Engineer: The target is ribonuclease P protein component 4, from the TACK group of archaea.
Target sequence: MRELARERIDILFNMAVKVYPHNKELARRYVFLAFKIAMRARIRIPRRWRWRYCKKCFSPMIPGVNALVRIKPKGESYIVIHCLDCGNIYRIPLKRRDRGR
Starting nanobody sequence: QVQLVESGGGLVQAGGSLRLSCAASGFTVEDNDNWWYRQAPGKEREWVAAIEAGDGRTWYADSVKGRFTISRDNAKNTVYLQMNSLKPEDTAVYYCNVFDVRSDGDNDTYWGQGTQVTVSA

In silico complex, binder last:
Amino acid sequence: MRELARERIDILFNMAVKVYPHNKELARRYVFLAFKIAMRARIRIPRRWRWRYCKKCFSPMIPGVNALVRIKPKGESYIVIHCLDCGNIYRIPLKRRDRGR
Amino acid sequence: QVQLVESGGGLVQAGGSLRLSCAASGFTVEDNDNWWYRQAPGKEREWVAAIEAGDGRTWYADSVKGRFTISRDNAKNTVYLQMNSLKPEDTAVYYCNVFDVRSDGDNDTYWGQGTQVTVSA
């Protein structure tokens, strides 16, 4: 059932964030398991987690801990996230009114 | 124009030390996040260290933590990588990199040419 799968995915991501300072490898395993659950349920990872993990190394991306987050003015603004566990970079377009307060 | 020129690479015995330099022009190292990457033959380029704009907070890959130190000299507009306790596994071409927050072009990252580091057993 898709709703149960989303609940399990949320639990795993929250556990990954919680365990990360103590065990990075276990945190990655939780994120990877959330992916496997999404695949079996034929759903996408919920949007609330979309940019909260690294697609390359499966680390949870935690700003100020293992991720560097910047807002870049380039035409319309975008967010840049650097994963500091593997060095991968993500560029996320923003609408002008979504740049924060 | 943004330019990054690495230097200081060479051949060193295991357990030795090297200091790499990255001379920057076209931007101010203090105002930007600066990075070191490396690429060994047949492997993907991997991140090594970063120094944050302004405050200069530093970050390291697990494989180099405790052995490598990133720093900068704002007067010389230069970023450094001090590499201690070198291992054969550290053999790679080392690149410095800047992510240019003010670029209006298609390219928002800039790389140097790289400097070879070879660590013999």
């Amino acid at each position: 059932m898709r709703e149960l799968a989303r609940e399990r995915i949320d639990i795993l991501f929250n556990m990954a964030v919680k365990v990360y300072p103590h065990n990075k490898e276990l945190a990655r395993r939780y994120v990877f398991l959330a992916f496997k659950i999404a695949m079996r349920a034929r759903i996408r990872i919920p949007r609330r987690w979309r940019w909260r993990y690294c697609k390359k190394c499966f680390s949870p991306m935690i700003p100020g801990v293992n991720a560097l987050v910047r807002i870049k003015p380039k035409g319309e603004s975008y967010i840049v996230i650097h994963c500091l566990d593997c060095g991968n970079i993500y560029r996320i377009p923003l609408k002008r009114r979504d740049r924060g307060r | 124009q943004v330019q990054l020129v690495e230097s200081g690479g060479g051949l060193v015995q295991a357990g030795g030390s090297l200091r790499l330099s990255c001379a920057a022009s076209g931007f101010t190292v203090e105002d930007n996040d600066n990075w070191w990457y490396r690429q060994a033959p047949g492997k993907e380029r991997e991140w090594v260290a970063a120094i944050e704009a302004g405050d200069g907070r530093t970050w390291y890959a697990d494989s180099v933590k405790g052995r490598f130190t990133i720093s900068r000299d704002n007067a010389k507009n230069t970023v450094y990588l001090q590499m201690n306790s070198l291992k054969p596994e550290d053999t790679a071409v080392y690149y410095c990199n800047v992510f240019d927050v003010r670029s209006d072009g298609d390219n928002d990252t800039y790389w140097g040419q790289g400097t070879q580091v070879t660590v013999s057993a």
Everything said here about structure or binding is computed by a model, and none of it has been measured in a lab. Take W35S first, with the starting nanobody as the reference. Would this mutant be preferred for engaging the target?

Analyst: No, the reference is predicted to bind better. Residue 35, counting straight along the chain, is in CDR1. In the reference, Trp35 lies against the target's Leu68, His82 and Leu84. The model can't place the Ser35 mutant reliably, so its contacts are unknown. A likely reason is that serine is too small and polar to replace that broad aromatic surface.

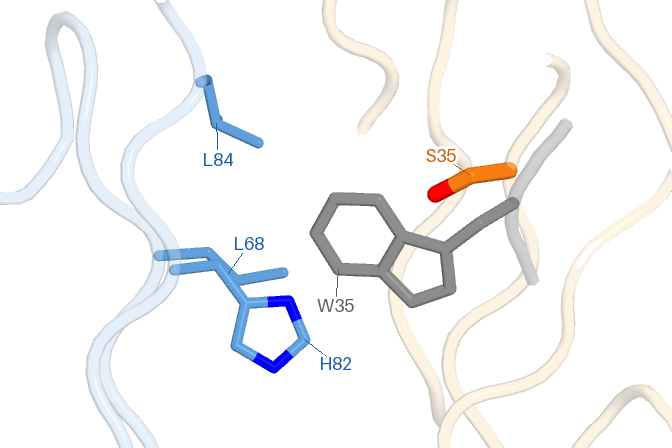
Close-up of W35S, with the old side chain gray, the new one orange and the target's Leu68, His82 and Leu84 blue. Each close-up shows one of several predicted models, with close polar atoms joined by dashes; a bond that most other predictions lack is treated as absent in the text.

Engineer: Next is a double mutant, R57H in CDR2 with N107Y in CDR3. Can it out-bind the reference?

Analyst: No, it is predicted to fall short. The Arg57 side chain hydrogen-bonds to the backbone of the target's Gly64, while Asn107 has no steady contact. The mutant's pose is too uncertain to show what replaces them. Losing the arginine's bond may contribute, but with two swaps made together, neither can be blamed alone.

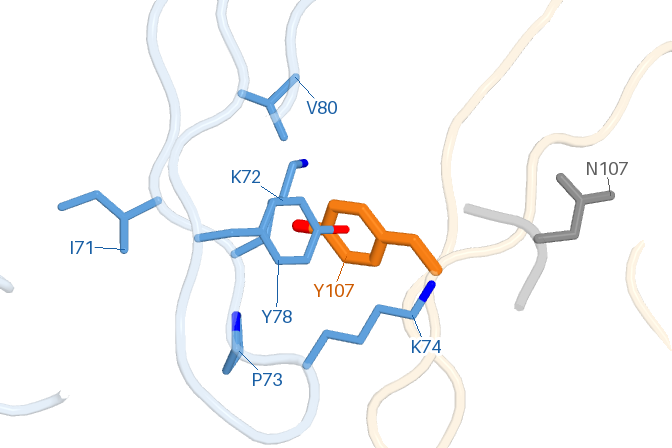
Close-up of N107Y, laid onto the earlier design's pose, with the target's Ile71, Lys72, Pro73, Lys74, Tyr78 and Val80.

Engineer: Staying in CDR3, what about G105S? Would you expect it to stabilise or destabilise the complex?

Analyst: The complex is likely destabilised. Gly105 only grazes the target's Lys74, and the mutant has no dependable pose to compare. So little contact is at stake that the interface doesn't explain the loss. The reference remains the starting design.

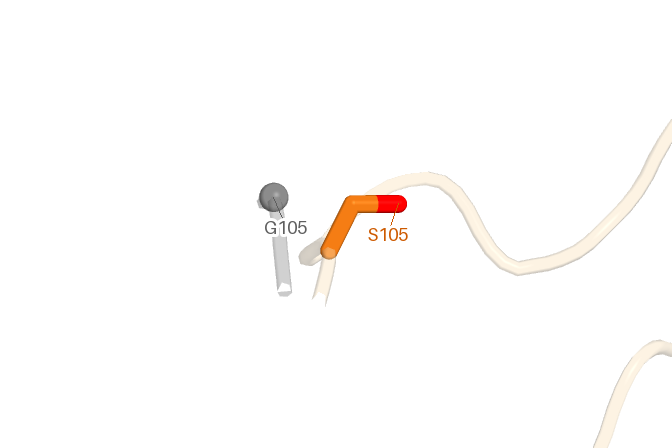
Close-up of G105S; no target residue is close enough to be drawn.

Engineer: Now D106M and D108Y together, also in CDR3. What is their impact on binding strength?

Analyst: Predicted binding strength decreases. Asp106 has no steady contact, but Asp108 hydrogen-bonds to the target's Tyr78 and forms a salt bridge with its Arg91. The mutant's own contacts can't be read with confidence. Tyrosine carries no negative charge to pair with Arg91, which may explain the loss, though the D106M swap could also play a part.

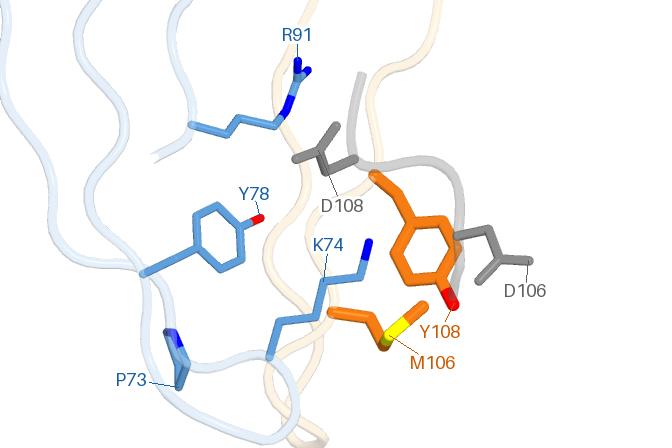
Close-up of D106M and D108Y, laid onto the earlier design's pose, with the target's Pro73, Lys74, Tyr78 and Arg91.

Engineer: In CDR2, D55R reverses a charge. What is the net effect on binding?

Analyst: A net gain in predicted binding, so D55R joins the reference. Neither Asp55 nor Arg55 holds a steady contact with the target. The changes appear elsewhere: the Trp59 side chain gains a hydrogen bond to the backbone of the target's Val65, and Phe99 now packs against Ile89. How residue 55 would bring that about isn't clear from the contacts.

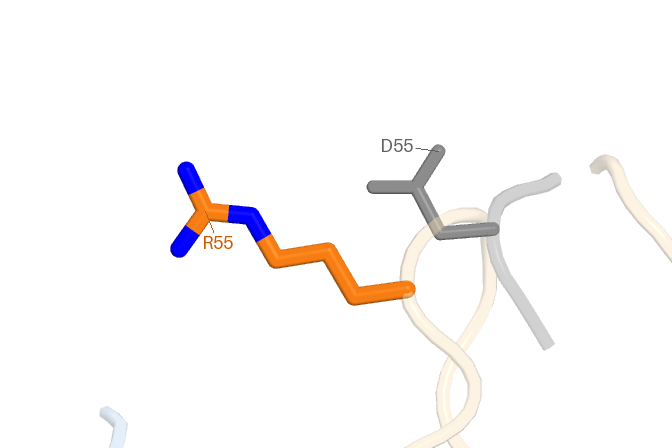
Close-up of D55R; no target residue is close enough to be drawn.

Engineer: On that new reference, T109E sits near the end of CDR3. Would the mutant be preferred?

Analyst: No, the reference is predicted to bind far better. Thr109 lightly touches the target's Arg91. Glutamate's negative charge ought to suit an arginine, yet the mutant has no trustworthy pose. The contacts leave this large loss unexplained, and they warn against judging a swap by one charge pair.

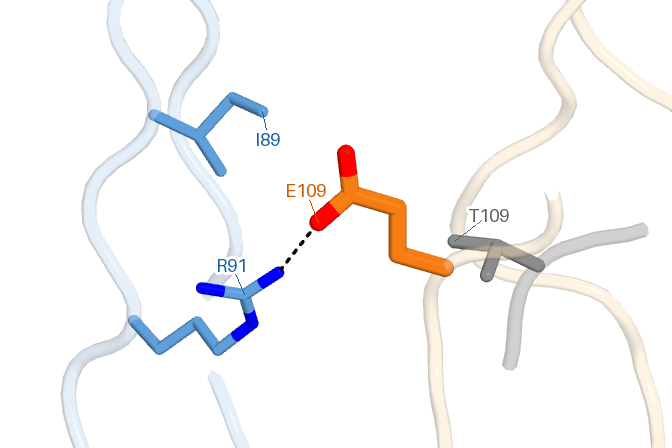
Close-up of T109E, with the target's Ile89 and Arg91.

Engineer: Another pair: W35H in CDR1 with F99I in CDR3. Can this mutant out-bind the reference?

Analyst: Yes, by a large predicted margin, and both swaps are carried forward. Trp35 covered Leu68, His82 and Leu84; His35 instead hydrogen-bonds to His82 and packs on it. Ile99 keeps Phe99's contacts with His82 and Ile89 but gives up Lys72. Nearby, Tyr37 gains a hydrogen bond to His82, and the binder's Asp62 pairs with the target's Lys24. Two smaller side chains may let the surfaces fit together better, but the gain can't be divided between them.

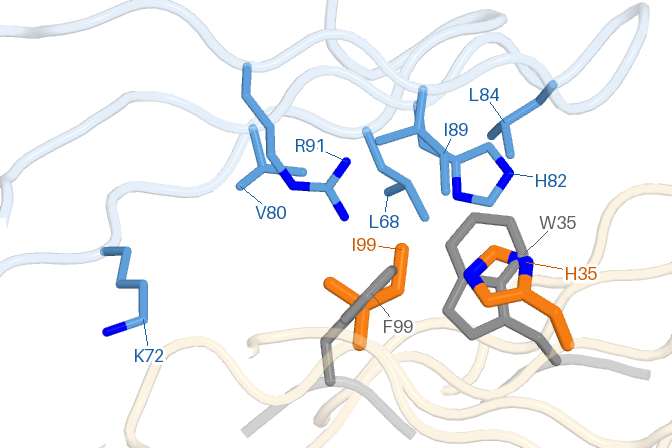
Close-up of W35H and F99I, with the target's Leu68, Lys72, Val80, His82, Leu84, Ile89 and Arg91.

Engineer: D33Q in CDR1 keeps a polar side chain but removes the charge. Does it stabilise or destabilise the complex?

Analyst: The complex is likely strongly destabilised. Asp33 forms a salt bridge with the target's Arg70 and packs on Leu68. Neutral glutamine can't form that salt bridge, which probably matters here, although the mutant's pose is too doubtful to show what it does instead.

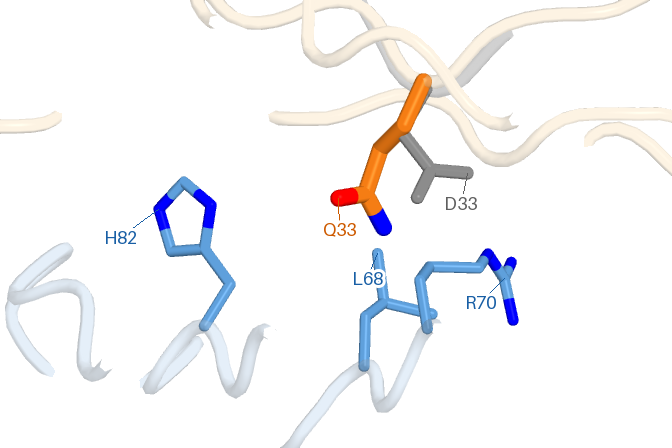
Close-up of D33Q, laid onto the earlier design's pose, with the target's Leu68, Arg70 and His82.

Engineer: Consider S103G and G105S together in CDR3. What is their impact on binding strength?

Analyst: Predicted binding strength is essentially unaffected, so the reference stays. Gly103 gains a backbone hydrogen bond to the target's Lys72, and residue 105 keeps the one it already makes. Because those bonds come from the binder's backbone, the side chains may matter less.

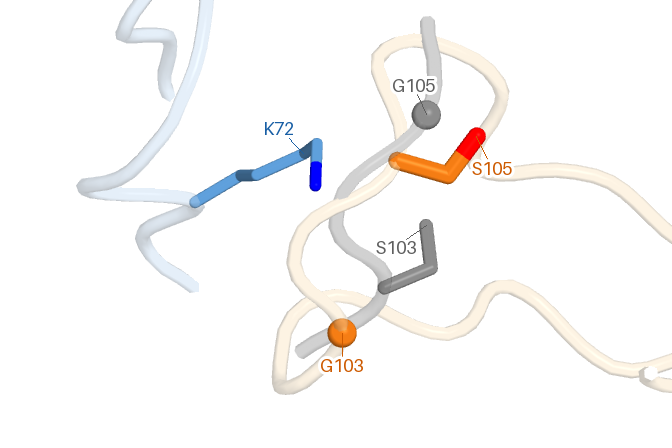
Close-up of S103G and G105S, with the target's Lys72.

Engineer: D108T now changes Asp108 by itself. What is the net effect?

Analyst: A large net loss in predicted binding. Asp108 packs on the target's Lys72 and Tyr78, hydrogen-bonds to Tyr78 and forms a salt bridge with Arg91. Threonine is polar but uncharged, so it can't keep that salt bridge. The mutant has no reliable pose, but this time the loss belongs to residue 108 alone.

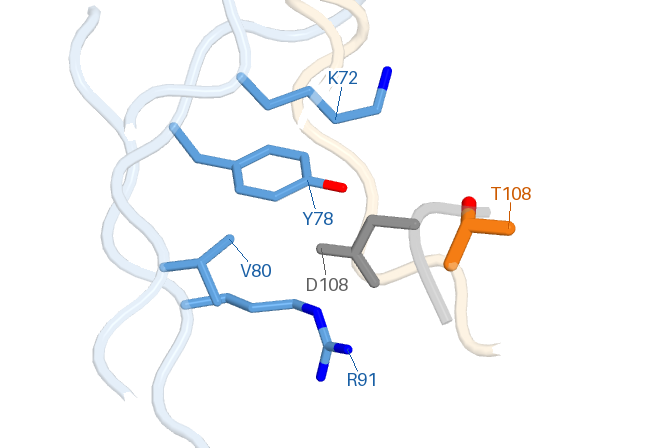
Close-up of D108T, laid onto the earlier design's pose, with the target's Lys72, Tyr78, Val80 and Arg91.

Engineer: G105R puts a long, positive side chain in CDR3. Would it be preferred over the reference?

Analyst: Neither is predicted to bind better. Arg105 keeps the backbone hydrogen bond to the target's Lys72. Around it, Asp104 trades its salt bridge with Lys74 for simple packing, and Asp108 no longer packs on Tyr78. The retained backbone bond may help explain the tie. The reference is unchanged.

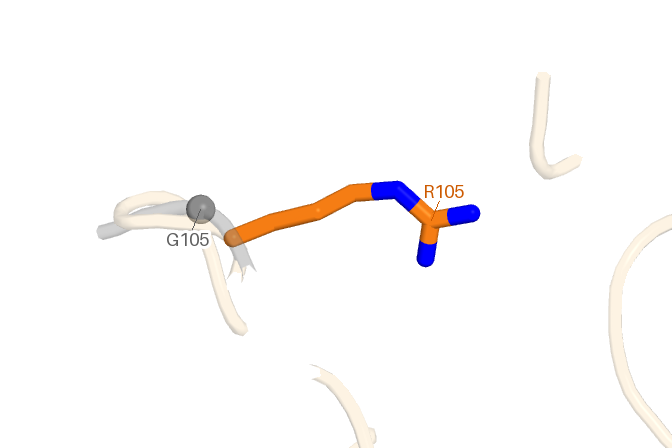
Close-up of G105R; no target residue is close enough to be drawn.

Engineer: And G105N, with a smaller, neutral side chain? Can it out-bind the reference?

Analyst: No, it is predicted to tie. Asn105 makes the same backbone hydrogen bond to Lys72 as Gly105 does. That again suggests the backbone matters more here than the side chain, and the reference stands.

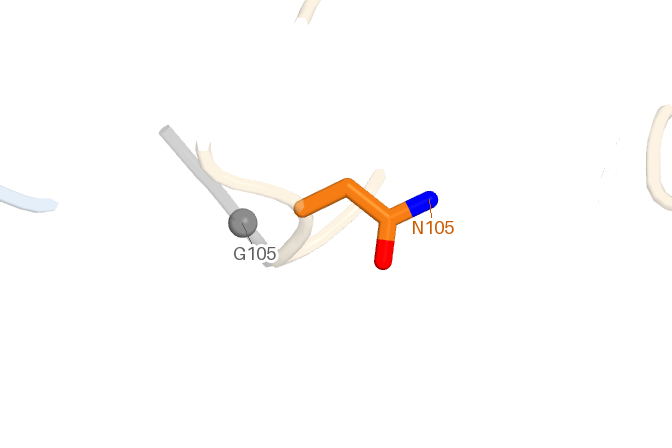
Close-up of G105N; no target residue is close enough to be drawn.

Engineer: In CDR2, E52L exchanges a charge for a greasy side chain. Is the complex stabilised or destabilised?

Analyst: It is likely strongly destabilised. Glu52 makes only light contact with the target's Leu68 and Arg70. Leucine might suit Leu68, but it gives up a negative charge near Arg70, which is a plausible reason for the loss. The mutant's actual contacts remain uncertain.

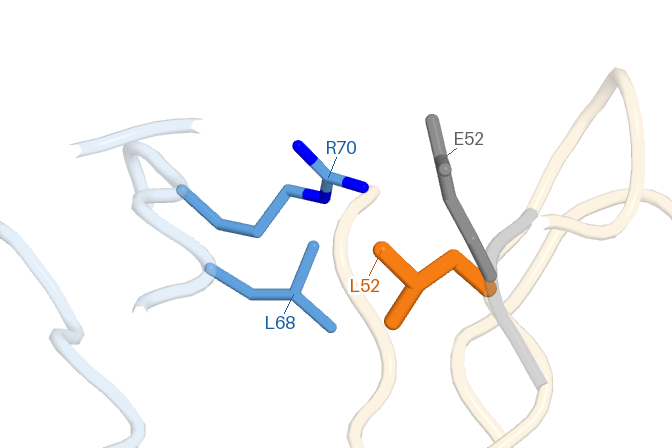
Close-up of E52L, laid onto the earlier design's pose, with the target's Leu68 and Arg70.

Engineer: Back to CDR1 with H35S. What is its impact on binding strength?

Analyst: Predicted binding strength increases, and Ser35 enters the reference. His35 hydrogen-bonds to and packs on the target's His82, whereas Ser35 only brushes it. Other contacts appear: Glu52 packs on Leu68, Val101 on Val80, and the backbone of Asn107 hydrogen-bonds to Lys72. Asp108 stops packing on Lys72. Perhaps the smaller side chain lets its neighbours settle better.

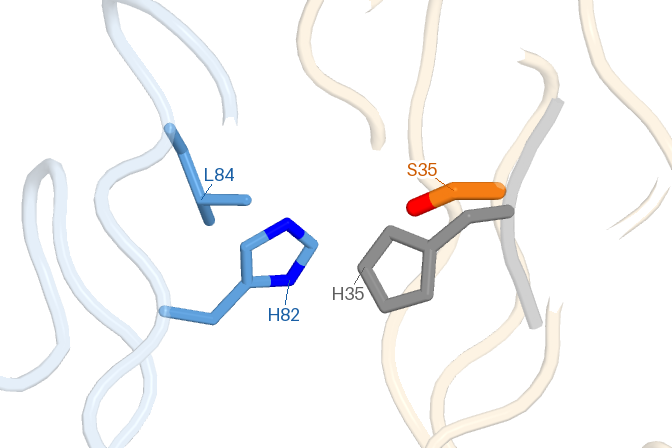
Close-up of H35S, with the target's His82 and Leu84.

Engineer: D100N in CDR3 barely changes the size. What is the net effect?

Analyst: A large net loss in predicted binding. Asp100 only skims the target's Lys72. Since asparagine is nearly the same size, the missing negative charge is the likeliest cause, in a region rich in lysine and arginine. No confident contacts are available for Asn100.

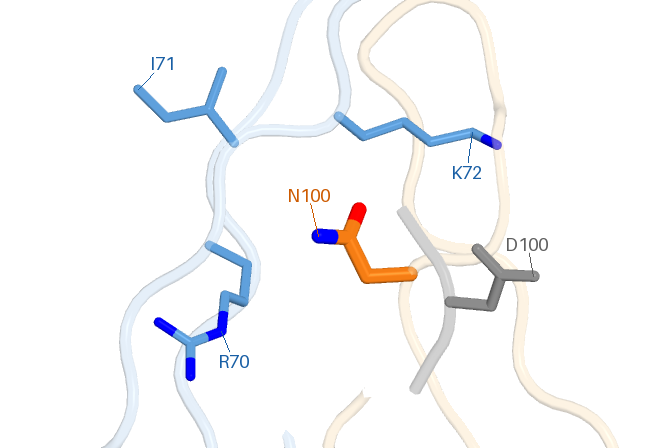
Close-up of D100N, laid onto the earlier design's pose, with the target's Arg70, Ile71 and Lys72.

Engineer: S103D adds a negative charge nearby. Would that mutant be preferred?

Analyst: No, the reference is predicted to bind far better. Ser103's backbone hydrogen bond to Lys72 is lost, and Asp103 only grazes Lys72 and Lys74. Asp100 gains a salt bridge with Arg91, but Val101 no longer packs on Arg70, Ile71 and Lys72. The new charge pair apparently doesn't repay those losses.

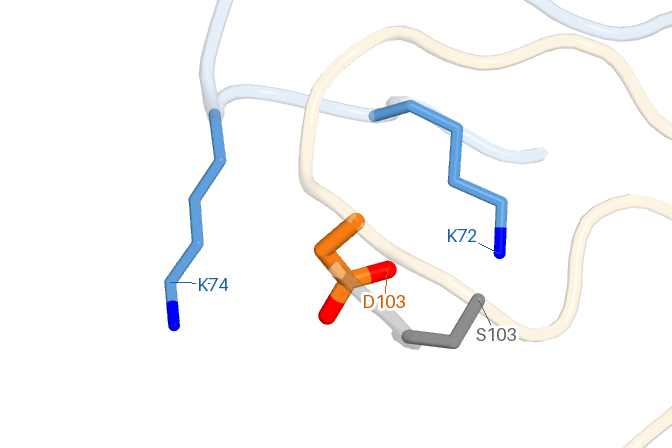
Close-up of S103D, with the old binder laid onto the new pose and the target's Lys72 and Lys74.

Engineer: E52F tries an aromatic side chain in CDR2. Can it out-bind the reference?

Analyst: No, it is predicted to fall far short. Glu52 now packs on the target's Leu68, and phenylalanine might seem to suit that neighbour. As with leucine, though, the negative charge is gone, which may be what costs binding. The mutant's pose can't be trusted in detail.

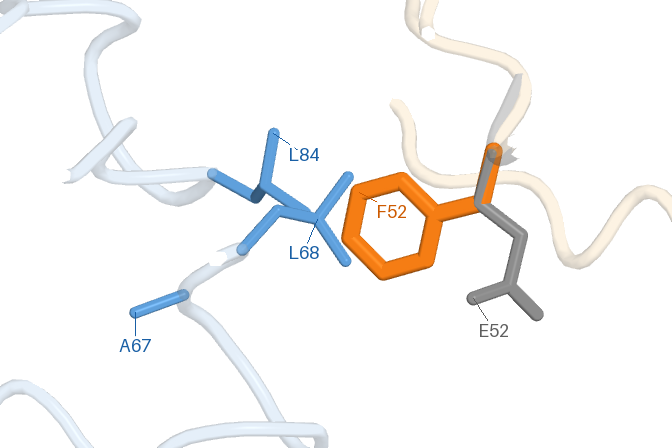
Close-up of E52F, laid onto the earlier design's pose, with the target's Ala67, Leu68 and Leu84.

Engineer: D104W in CDR3 replaces a small acid with a large aromatic. Is the complex stabilised or destabilised?

Analyst: Neither; its stability likely stays the same. Asp104 touches the target's Lys74 only lightly, while Trp104 makes a backbone hydrogen bond to it. Asp104's charge seems to contribute little, and the added bond brings no predicted gain. The reference holds.

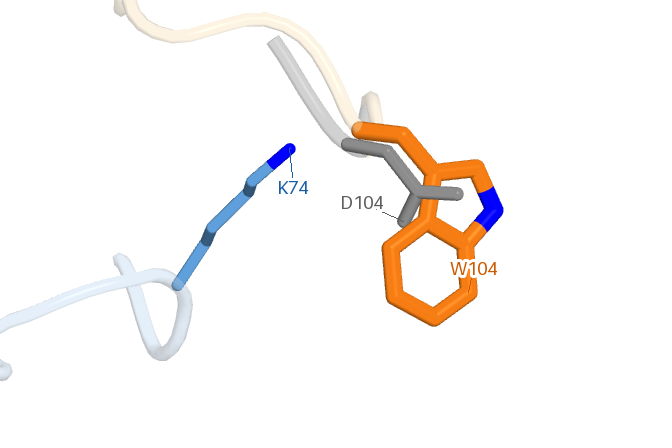
Close-up of D104W, with the target's Lys74.

Engineer: I99G strips away a CDR3 side chain. What is its impact on binding strength?

Analyst: Predicted binding strength decreases sharply. Ile99 packs on the target's His82 and Ile89, and glycine has no side chain with which to do that. Losing this greasy contact is the likely reason, though the mutant has no dependable pose.

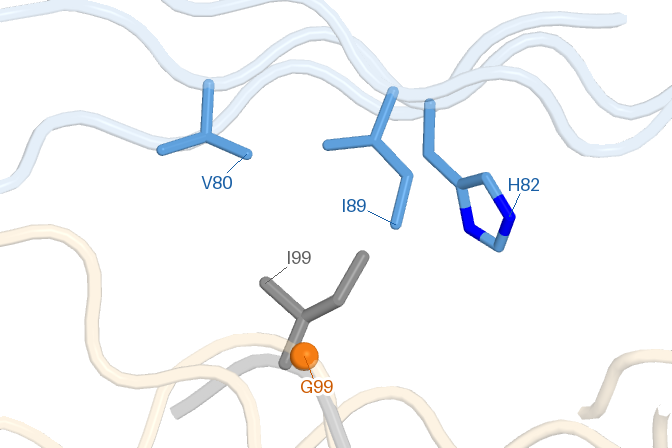
Close-up of I99G, laid onto the earlier design's pose, with the target's Val80, His82 and Ile89.

Engineer: Which design is best overall, and what does this target want from a binder?

Analyst: The best is the reference that carries W35S, D55R and F99I, predicted to bind far better than the starting nanobody.
Best design sequence: QVQLVESGGGLVQAGGSLRLSCAASGFTVEDNDNSWYRQAPGKEREWVAAIEAGRGRTWYADSVKGRFTISRDNAKNTVYLQMNSLKPEDTAVYYCNVIDVRSDGDNDTYWGQGTQVTVSA

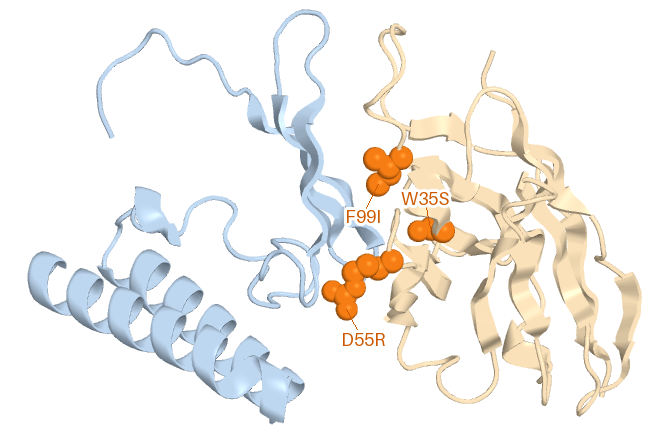
The whole final complex, with the target pale blue, the binder pale orange and the side chains that differ from the start shown as orange spheres.

The predictions favor negative charge facing the target's basic patch. Asp33 pairs with Arg70 and Asp108 with Arg91; keep both acidic. Keep Asp100 and Glu52 too, since every neutral swap tried at either one is predicted to lose heavily. More acid isn't automatically better, as S103D and T109E show.

Position 99 needs a greasy side chain against His82 and Ile89. Isoleucine serves well and glycine fails, but F99I was only tested alongside W35H, so its own benefit is unproven.

Position 35 depends on its surroundings. Serine loses to tryptophan in the starting design, yet beats histidine once Arg55 and Ile99 are in place. Arg55 itself is favored without touching the target.

At 103 and 105, protect the backbone hydrogen bonds to Lys72. Position 105 accepts arginine or asparagine in the later reference, although G105S lost in the starting design. Position 104 tolerates tryptophan. Arg57 and Asn107 are best left alone, because their joint swap lost and the cause was never separated.